# Minibinder swaps against a flavin reductase family protein

The target is a flavin reductase family protein from a Syntrophomonadaceae bacterium.

Target sequence: MLEQLPRGAFLSVRAGDKINTMTIGWGAIGCIWFKPVLMVMVRYSRFTYELMEQASEFSVCVPMDNSFKKELGIAGTKSGRDIDKFEELNLTIGPGQATDAPVIDGCGLVYECRTVFRQEMNPEYLDPAIKAKYYADDNYHVLYFGEIVASYKNK

Starting binder: QDESLPELAFELAQALMEMKKEGVEDEDNEFIVPFLFGSDSDSEKDKRMLRSLIQKARDKLRRHRERQQ

Every structure and binding outcome here comes from computed prediction, not measurement.

## 1. F10S and G38E

Problem: How does the starting binder fare with F10S in its first helix and G38E in a loop?

Solution: The mutant underperforms in silico, so the start remains the working design. Binder Phe10 lies against target Leu109 and Ser151 through Lys153, whereas little Ser10 keeps only Leu109 and a backbone hydrogen bond to target Tyr111. Glu38 gains a backbone bond with target Gly25, apparently too little compensation.

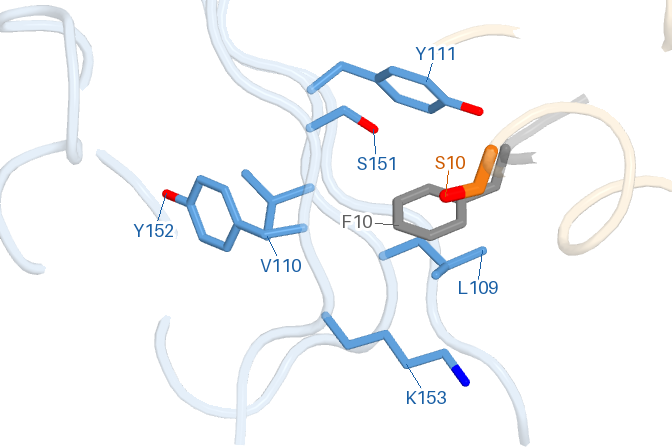
F10S near target Leu109, Tyr111 and Tyr152, with the old side chain gray, the new one orange and target residues blue. Dashes in these pictures mark polar contacts in a single prediction; the text counts only contacts that most of the models share.

## 2. E25R and F31V

Problem: What follows from E25R in a binder loop and F31V in its strand?

Solution: This pair underperforms in silico and is dropped. Arg25 touches target Phe34 as glutamate does. Val31 preserves the backbone bond with target Cys31 but loses the ring's packing against Gly30 and Cys31. That may be the cost, though the charge reversal could contribute.

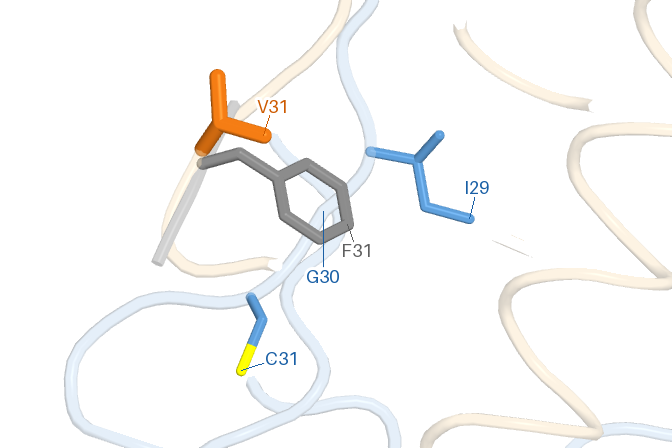
F31V beside target Ile29, Gly30 and Cys31.

## 3. F31S and F37W

Problem: What happens with F31S in the binder's strand and F37W just beyond it?

Solution: The mutant underperforms by a wide margin in silico. Binder Phe37 nestles among target Gly8, Ala9, Ile24, Gly25, Trp26, Leu38, Val60 and Val62. Trp37 retains only Gly8 and Val62, suggesting a poor fit for the larger ring. Ser31 also gives up packing, so either swap may be responsible.

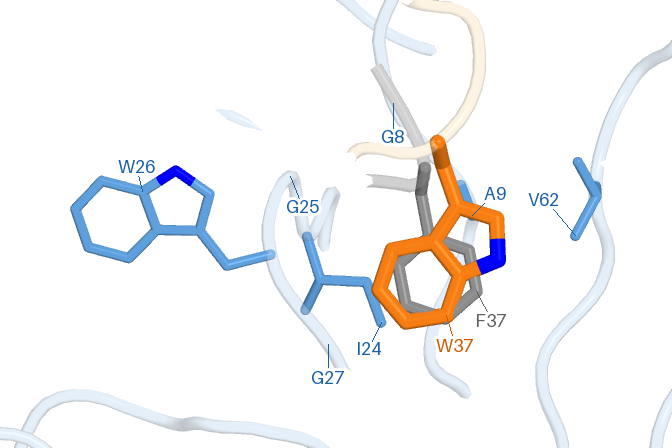
F37W with target Gly8, Ile24, Trp26 and Val62.

## 4. A13R and G38D

Problem: How does the binder respond to A13R in the helix and G38D in a loop?

Solution: It underperforms severely in silico, with no reliable bound arrangement to inspect. Binder Ala13 ordinarily rests against target Tyr111, while Gly38 only grazes the target. A long, charged arginine may not fit where a methyl group sits, but its effect is not isolated.

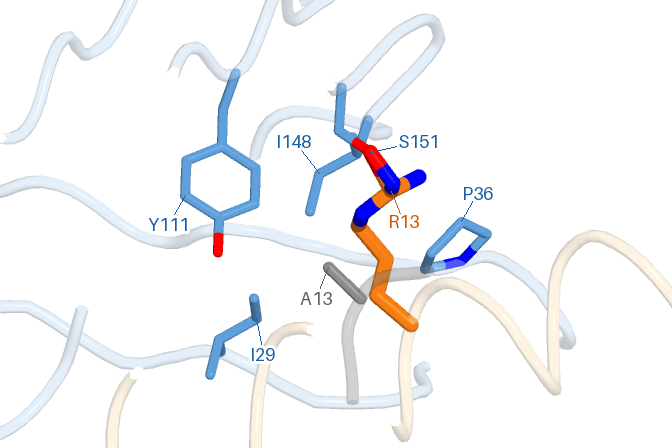
A13R with target Ile29, Tyr111 and Ile148.

## 5. F10W and L16P

Problem: What do the binder helix swaps F10W and L16P do together?

Solution: In silico, the mutant greatly underperforms the working design, and its placement is uncertain. Binder Leu16 normally covers target Gly30, Cys31 and Pro36. Proline lacks the backbone hydrogen a helix needs and may distort this one, while Trp10 could crowd its own site.

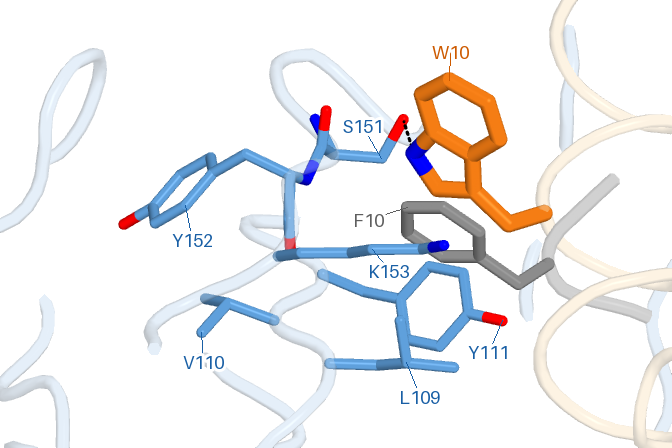
F10W with target Leu109, Tyr111 and Lys153.

## 6. F10K and L16N

Problem: What if those positions take F10K and L16N instead?

Solution: This mutant also underperforms heavily in silico and yields no trustworthy complex. Both swaps replace hydrophobic interface side chains with polar ones, which are probably costly to bury.

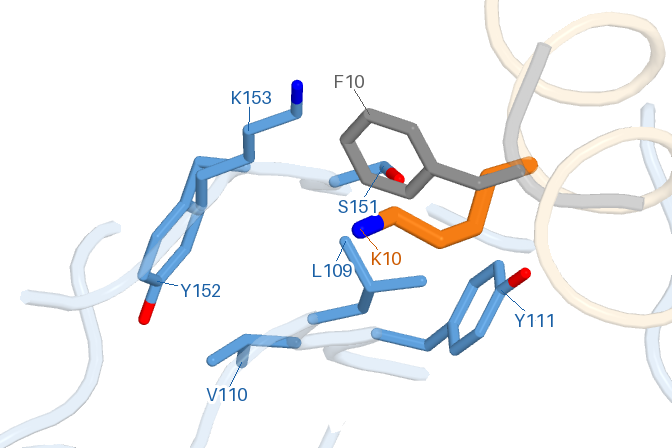
F10K, laid onto the earlier design's pose, near target Leu109, Tyr111 and Lys153.

## 7. I32L and L36R

Problem: How do I32L and L36R fare in the binder's strand?

Solution: The mutant outperforms in silico and becomes the working design. Leu32 keeps target Ala28, Ile32 and Phe145 and adds Ile29. Arg36 stays against target Trp26 and reaches Pro6, plausibly because its long side chain can pack while leaving the charge exposed. Either addition could help.

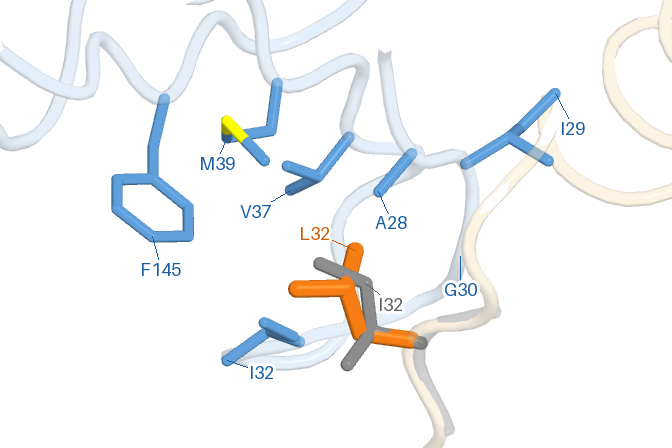
I32L among target Ala28, Ile29, Ile32 and Phe145.

## 8. A13H

Problem: What does A13H alone do in the binder's helix?

Solution: It underperforms sharply in silico. His13 keeps target Tyr111 and adds Ile29 and Ile148, while binder Met17 loses target Ala150. The extra contacts may reflect crowding by a partly polar ring in a space suited to alanine.

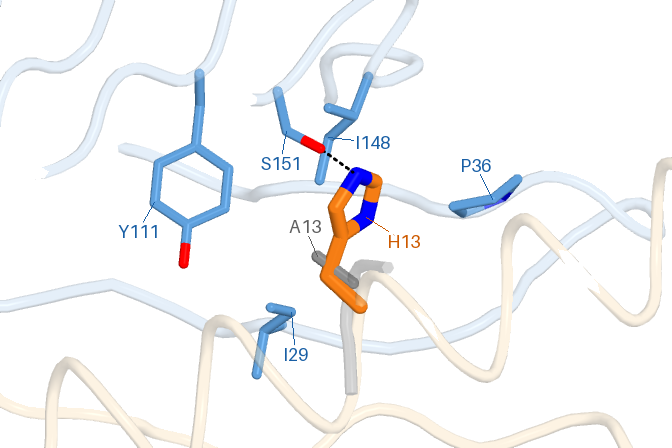
A13H among target Ile29, Tyr111 and Ile148.

## 9. E7D and E30A

Problem: What comes of E7D in the binder's helix and E30A in a loop?

Solution: The mutant is about level in silico, and the working design stays. The shorter Asp7 largely withdraws from target Met64, and binder position 30 only brushes the target either way. Neither glutamate seems essential.

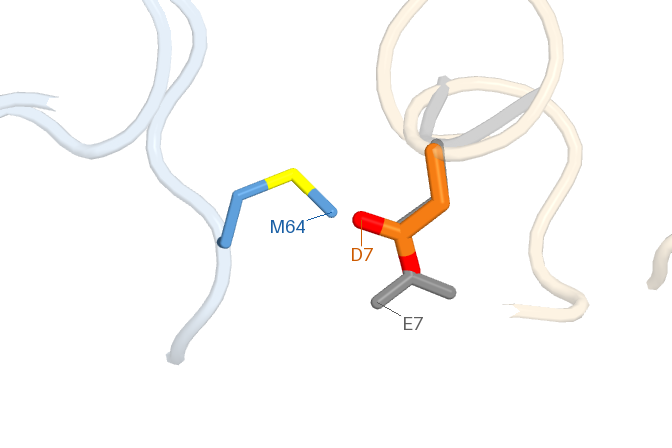
E7D beside target Met64.

## 10. F10Y and L32P

Problem: How does the binder handle F10Y in the helix with L32P in the strand?

Solution: It underperforms drastically in silico. Tyr10 keeps the phenylalanine's contacts, but Pro32 loses target Ala28, Ile29 and Phe145, and binder Phe31 loses its packing and its backbone bond with target Cys31. Proline probably disrupts strand pairing, although tyrosine may also carry a cost.

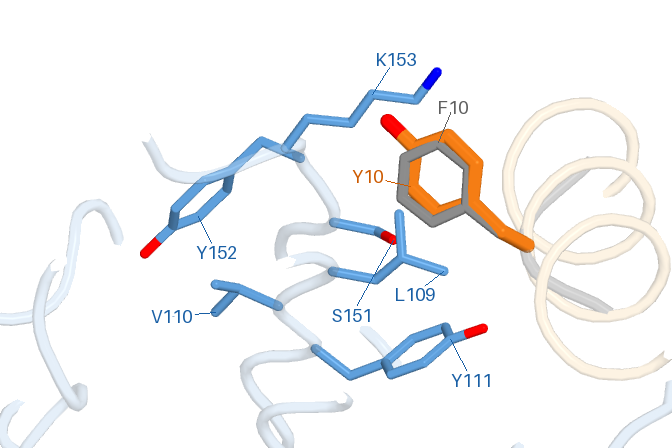
F10Y near target Leu109, Tyr111 and Tyr152.

## 11. L32I

Problem: What happens when L32I restores the binder strand's original isoleucine?

Solution: The mutant roughly matches the working design in silico, and Leu32 is retained. Ile32 loses target Ile29 but holds Ala28, Ile32 and Phe145. Either hydrophobic isomer seems adequate, so leucine alone is unlikely to explain mutant 7.

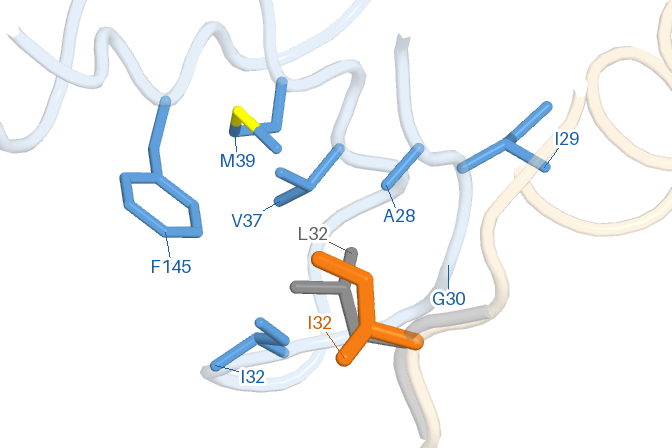
L32I among target Ala28, Ile29, Ile32 and Phe145.

## 12. R36Q and D40G

Problem: What is the effect of R36Q in the binder's strand and D40G in the following loop?

Solution: Performance is little changed in silico, and neither swap is kept. Gln36 holds target Trp26 but loses Pro6, while Gly40 lets go of target Arg7. Arginine also appears replaceable, leaving the source of mutant 7's gain unsettled.

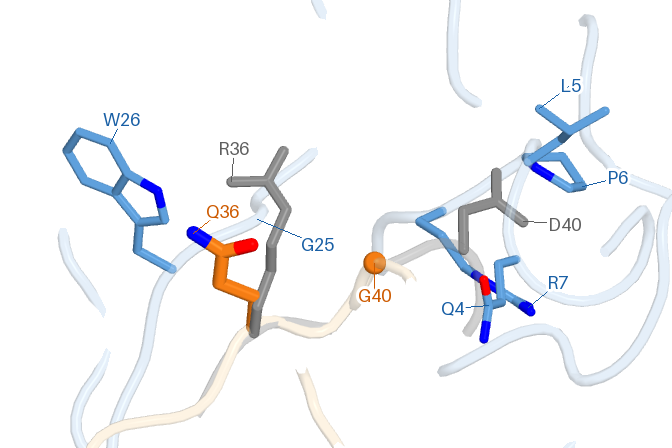
R36Q and D40G near target Pro6, Arg7 and Trp26.

## 13. A9V

Problem: What does A9V alone do in the binder's helix?

Solution: It outperforms in silico and joins the working design. Ala9 scarcely reaches target Ile29 and Tyr111, whereas Val9 sits against Ile29. Its added methyl groups probably fill a small hydrophobic gap.

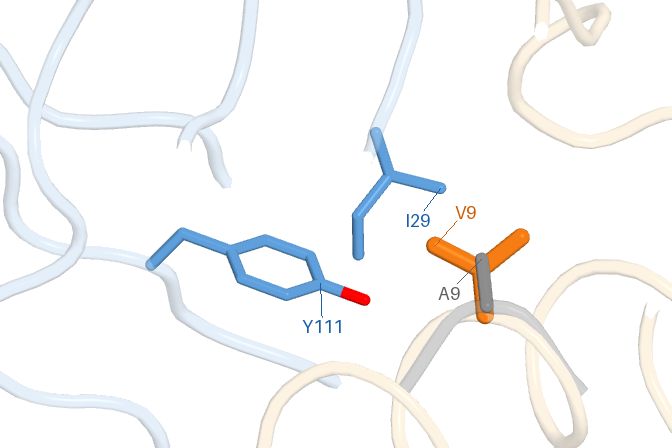
A9V beside target Ile29 and Tyr111.

## 14. S39A and D40G

Problem: How do the binder loop swaps S39A and D40G fare?

Solution: The result is a near tie in silico, so the working design stands. Binder position 39 goes from skimming target Pro6 to skimming Arg7, and position 40 has no lasting contact in either model. These side chains seem to contribute little here.

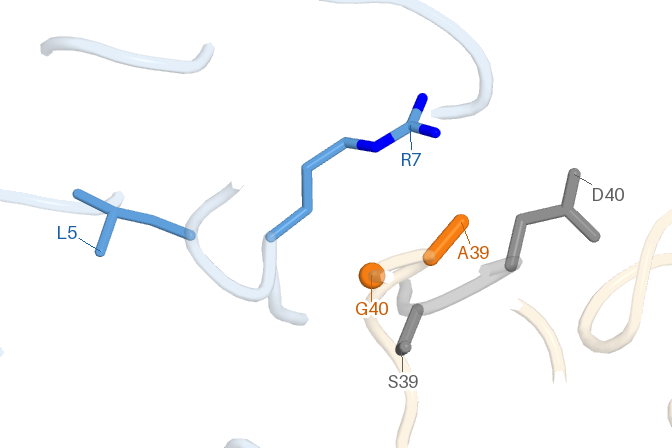
S39A and D40G near target Leu5 and Arg7.

## 15. Q14W and F35A

Problem: What follows from Q14W in the binder's helix and F35A in its strand?

Solution: The mutant underperforms in silico. Trp14 forfeits glutamine's hydrogen bond to target Ser151. Ala35 keeps the backbone bond with target Gly27 but loses packing against Gly27 and Leu38. The missing polar bond, the missing ring or both may matter.

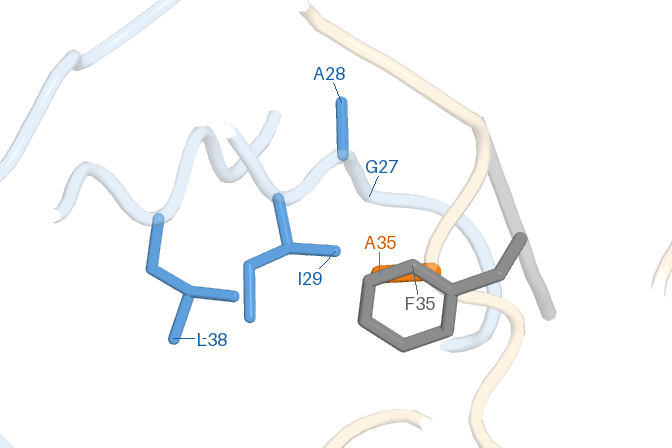
F35A with target Gly27, Ala28, Ile29 and Leu38.

## 16. F10Y and F31I

Problem: What if the binder combines F10Y in the helix with F31I in the strand?

Solution: In silico, this combination underperforms by far. Tyr10 again preserves the contacts, while Ile31, like valine and serine, loses packing against target Gly30 and Cys31. Contacts alone do not explain so large a drop. Tyrosine's hydroxyl may be unfavorable, but it is never tested alone.

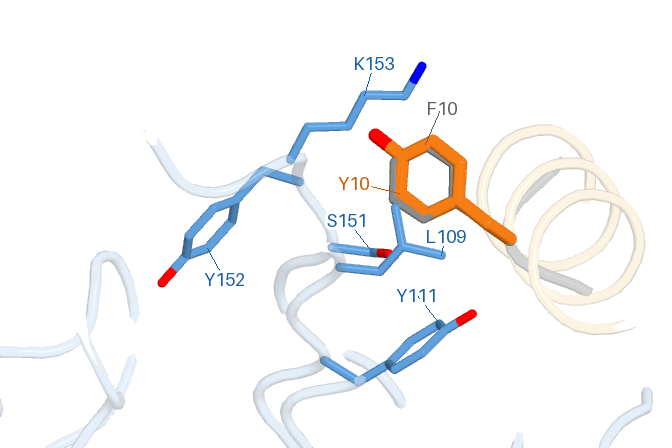
F10Y with target Leu109, Tyr111 and Ser151.

## 17. A13L and F37T

Problem: How does the binder respond to A13L in the helix and F37T after the strand?

Solution: It underperforms severely in silico, without a dependable docked structure. Leu13 may crowd target Tyr111, consistent with the other enlargements of Ala13. Small, polar Thr37 probably cannot fill the hydrophobic site by target Ile24, Val60 and Val62. The effects cannot be separated.

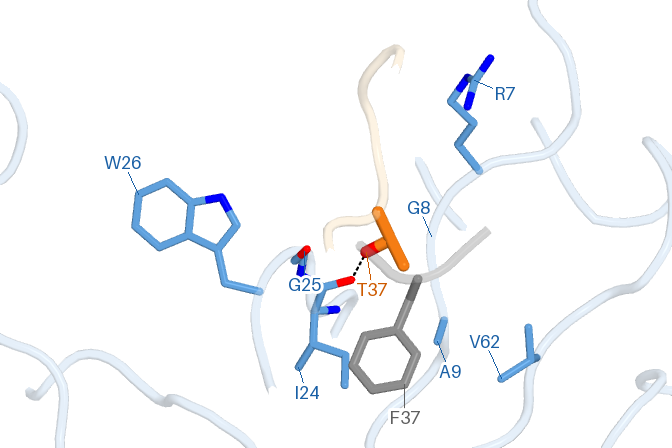
F37T with target Gly8, Ile24, Trp26 and Val62.

## 18. F10L and Q14S

Problem: What comes of F10L and Q14S in the binder's helix?

Solution: The pair underperforms in silico. Leu10 touches the same target residues as phenylalanine, though perhaps less snugly than a flat ring. Ser14 loses the hydrogen bond to target Ser151, probably for lack of reach.

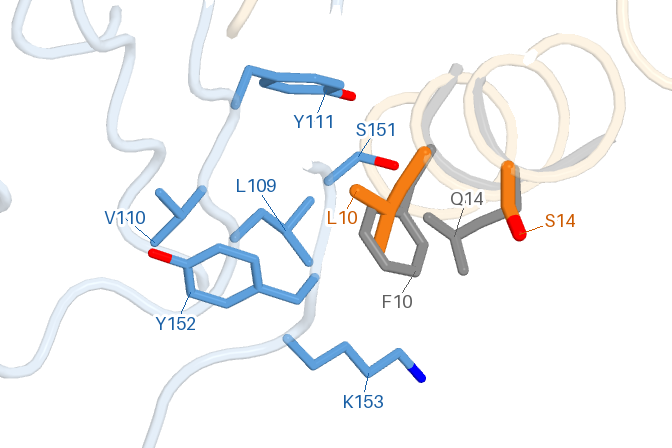
F10L and Q14S near target Leu109, Tyr111 and Ser151.

## 19. P6D and N29M

Problem: What happens with P6D early in the binder's helix and N29M in a loop?

Solution: The mutant outperforms in silico, and both swaps are kept. Asp6 touches target Val62 as well as Met64, while Met29, like asparagine, only grazes target Cys31. Elsewhere, target Arg7 gains a backbone bond with binder Gly38 and a salt bridge with binder Asp40, although binder Leu32 and Phe37 shed some packing. A subtle repositioning may explain the gain, which cannot be assigned to either swap.

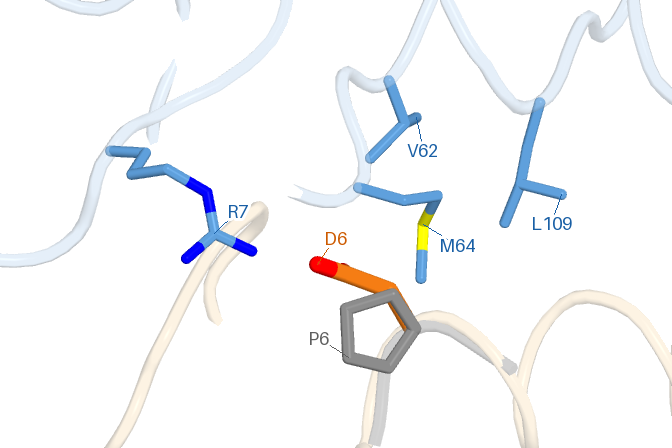
P6D with target Arg7, Val62, Met64 and Leu109.

## What the target wants from a binder

The best design carries P6D, A9V, N29M, I32L and L36R, and it far outperforms the start in silico, with a confidently predicted interface.

Final binder: QDESLDELVFELAQALMEMKKEGVEDEDMEFLVPFRFGSDSDSEKDKRMLRSLIQKARDKLRRHRERQQ

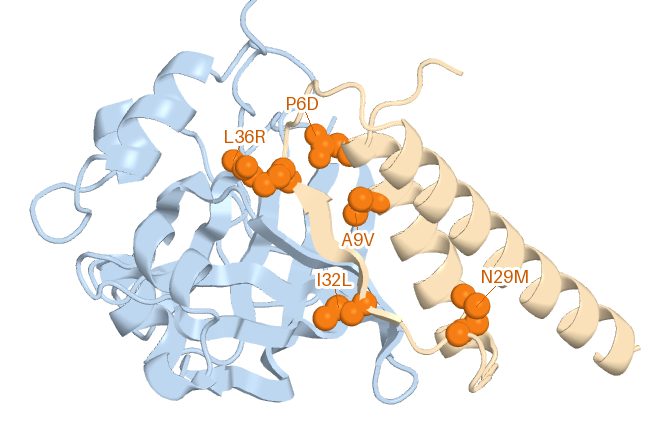
The final complex, with the target pale blue, the binder pale orange and side chains that differ from the start as orange spheres.

The predictions favor a binder strand that pairs with the backbone of target Gly27 to Cys31. Its preferred side chains are Phe31, leucine or isoleucine at 32, Phe35, and a long residue such as arginine or glutamine at 36. Just beyond, binder Phe37 fills the hydrophobic site around target Ile24, Val60 and Val62.

On the binder's helix, they favor Val9 against target Ile29, Phe10 by target Leu109, and tiny Ala13 against target Tyr111. Binder Leu16 and Met17 extend the hydrophobic face, and Lys20 forms a salt bridge with target Glu147, though Met17 and Lys20 are never swapped. Binder Asp6 and Met29 are favored as a pair, while positions 7, 30, 39 and 40 tolerate the swaps tried.

The predictions disfavor bulk at binder position 13. On the less direct evidence of paired swaps, they also argue against proline within the strand or mid-helix, polar residues at 10 and 16, and replacing the interface phenylalanines.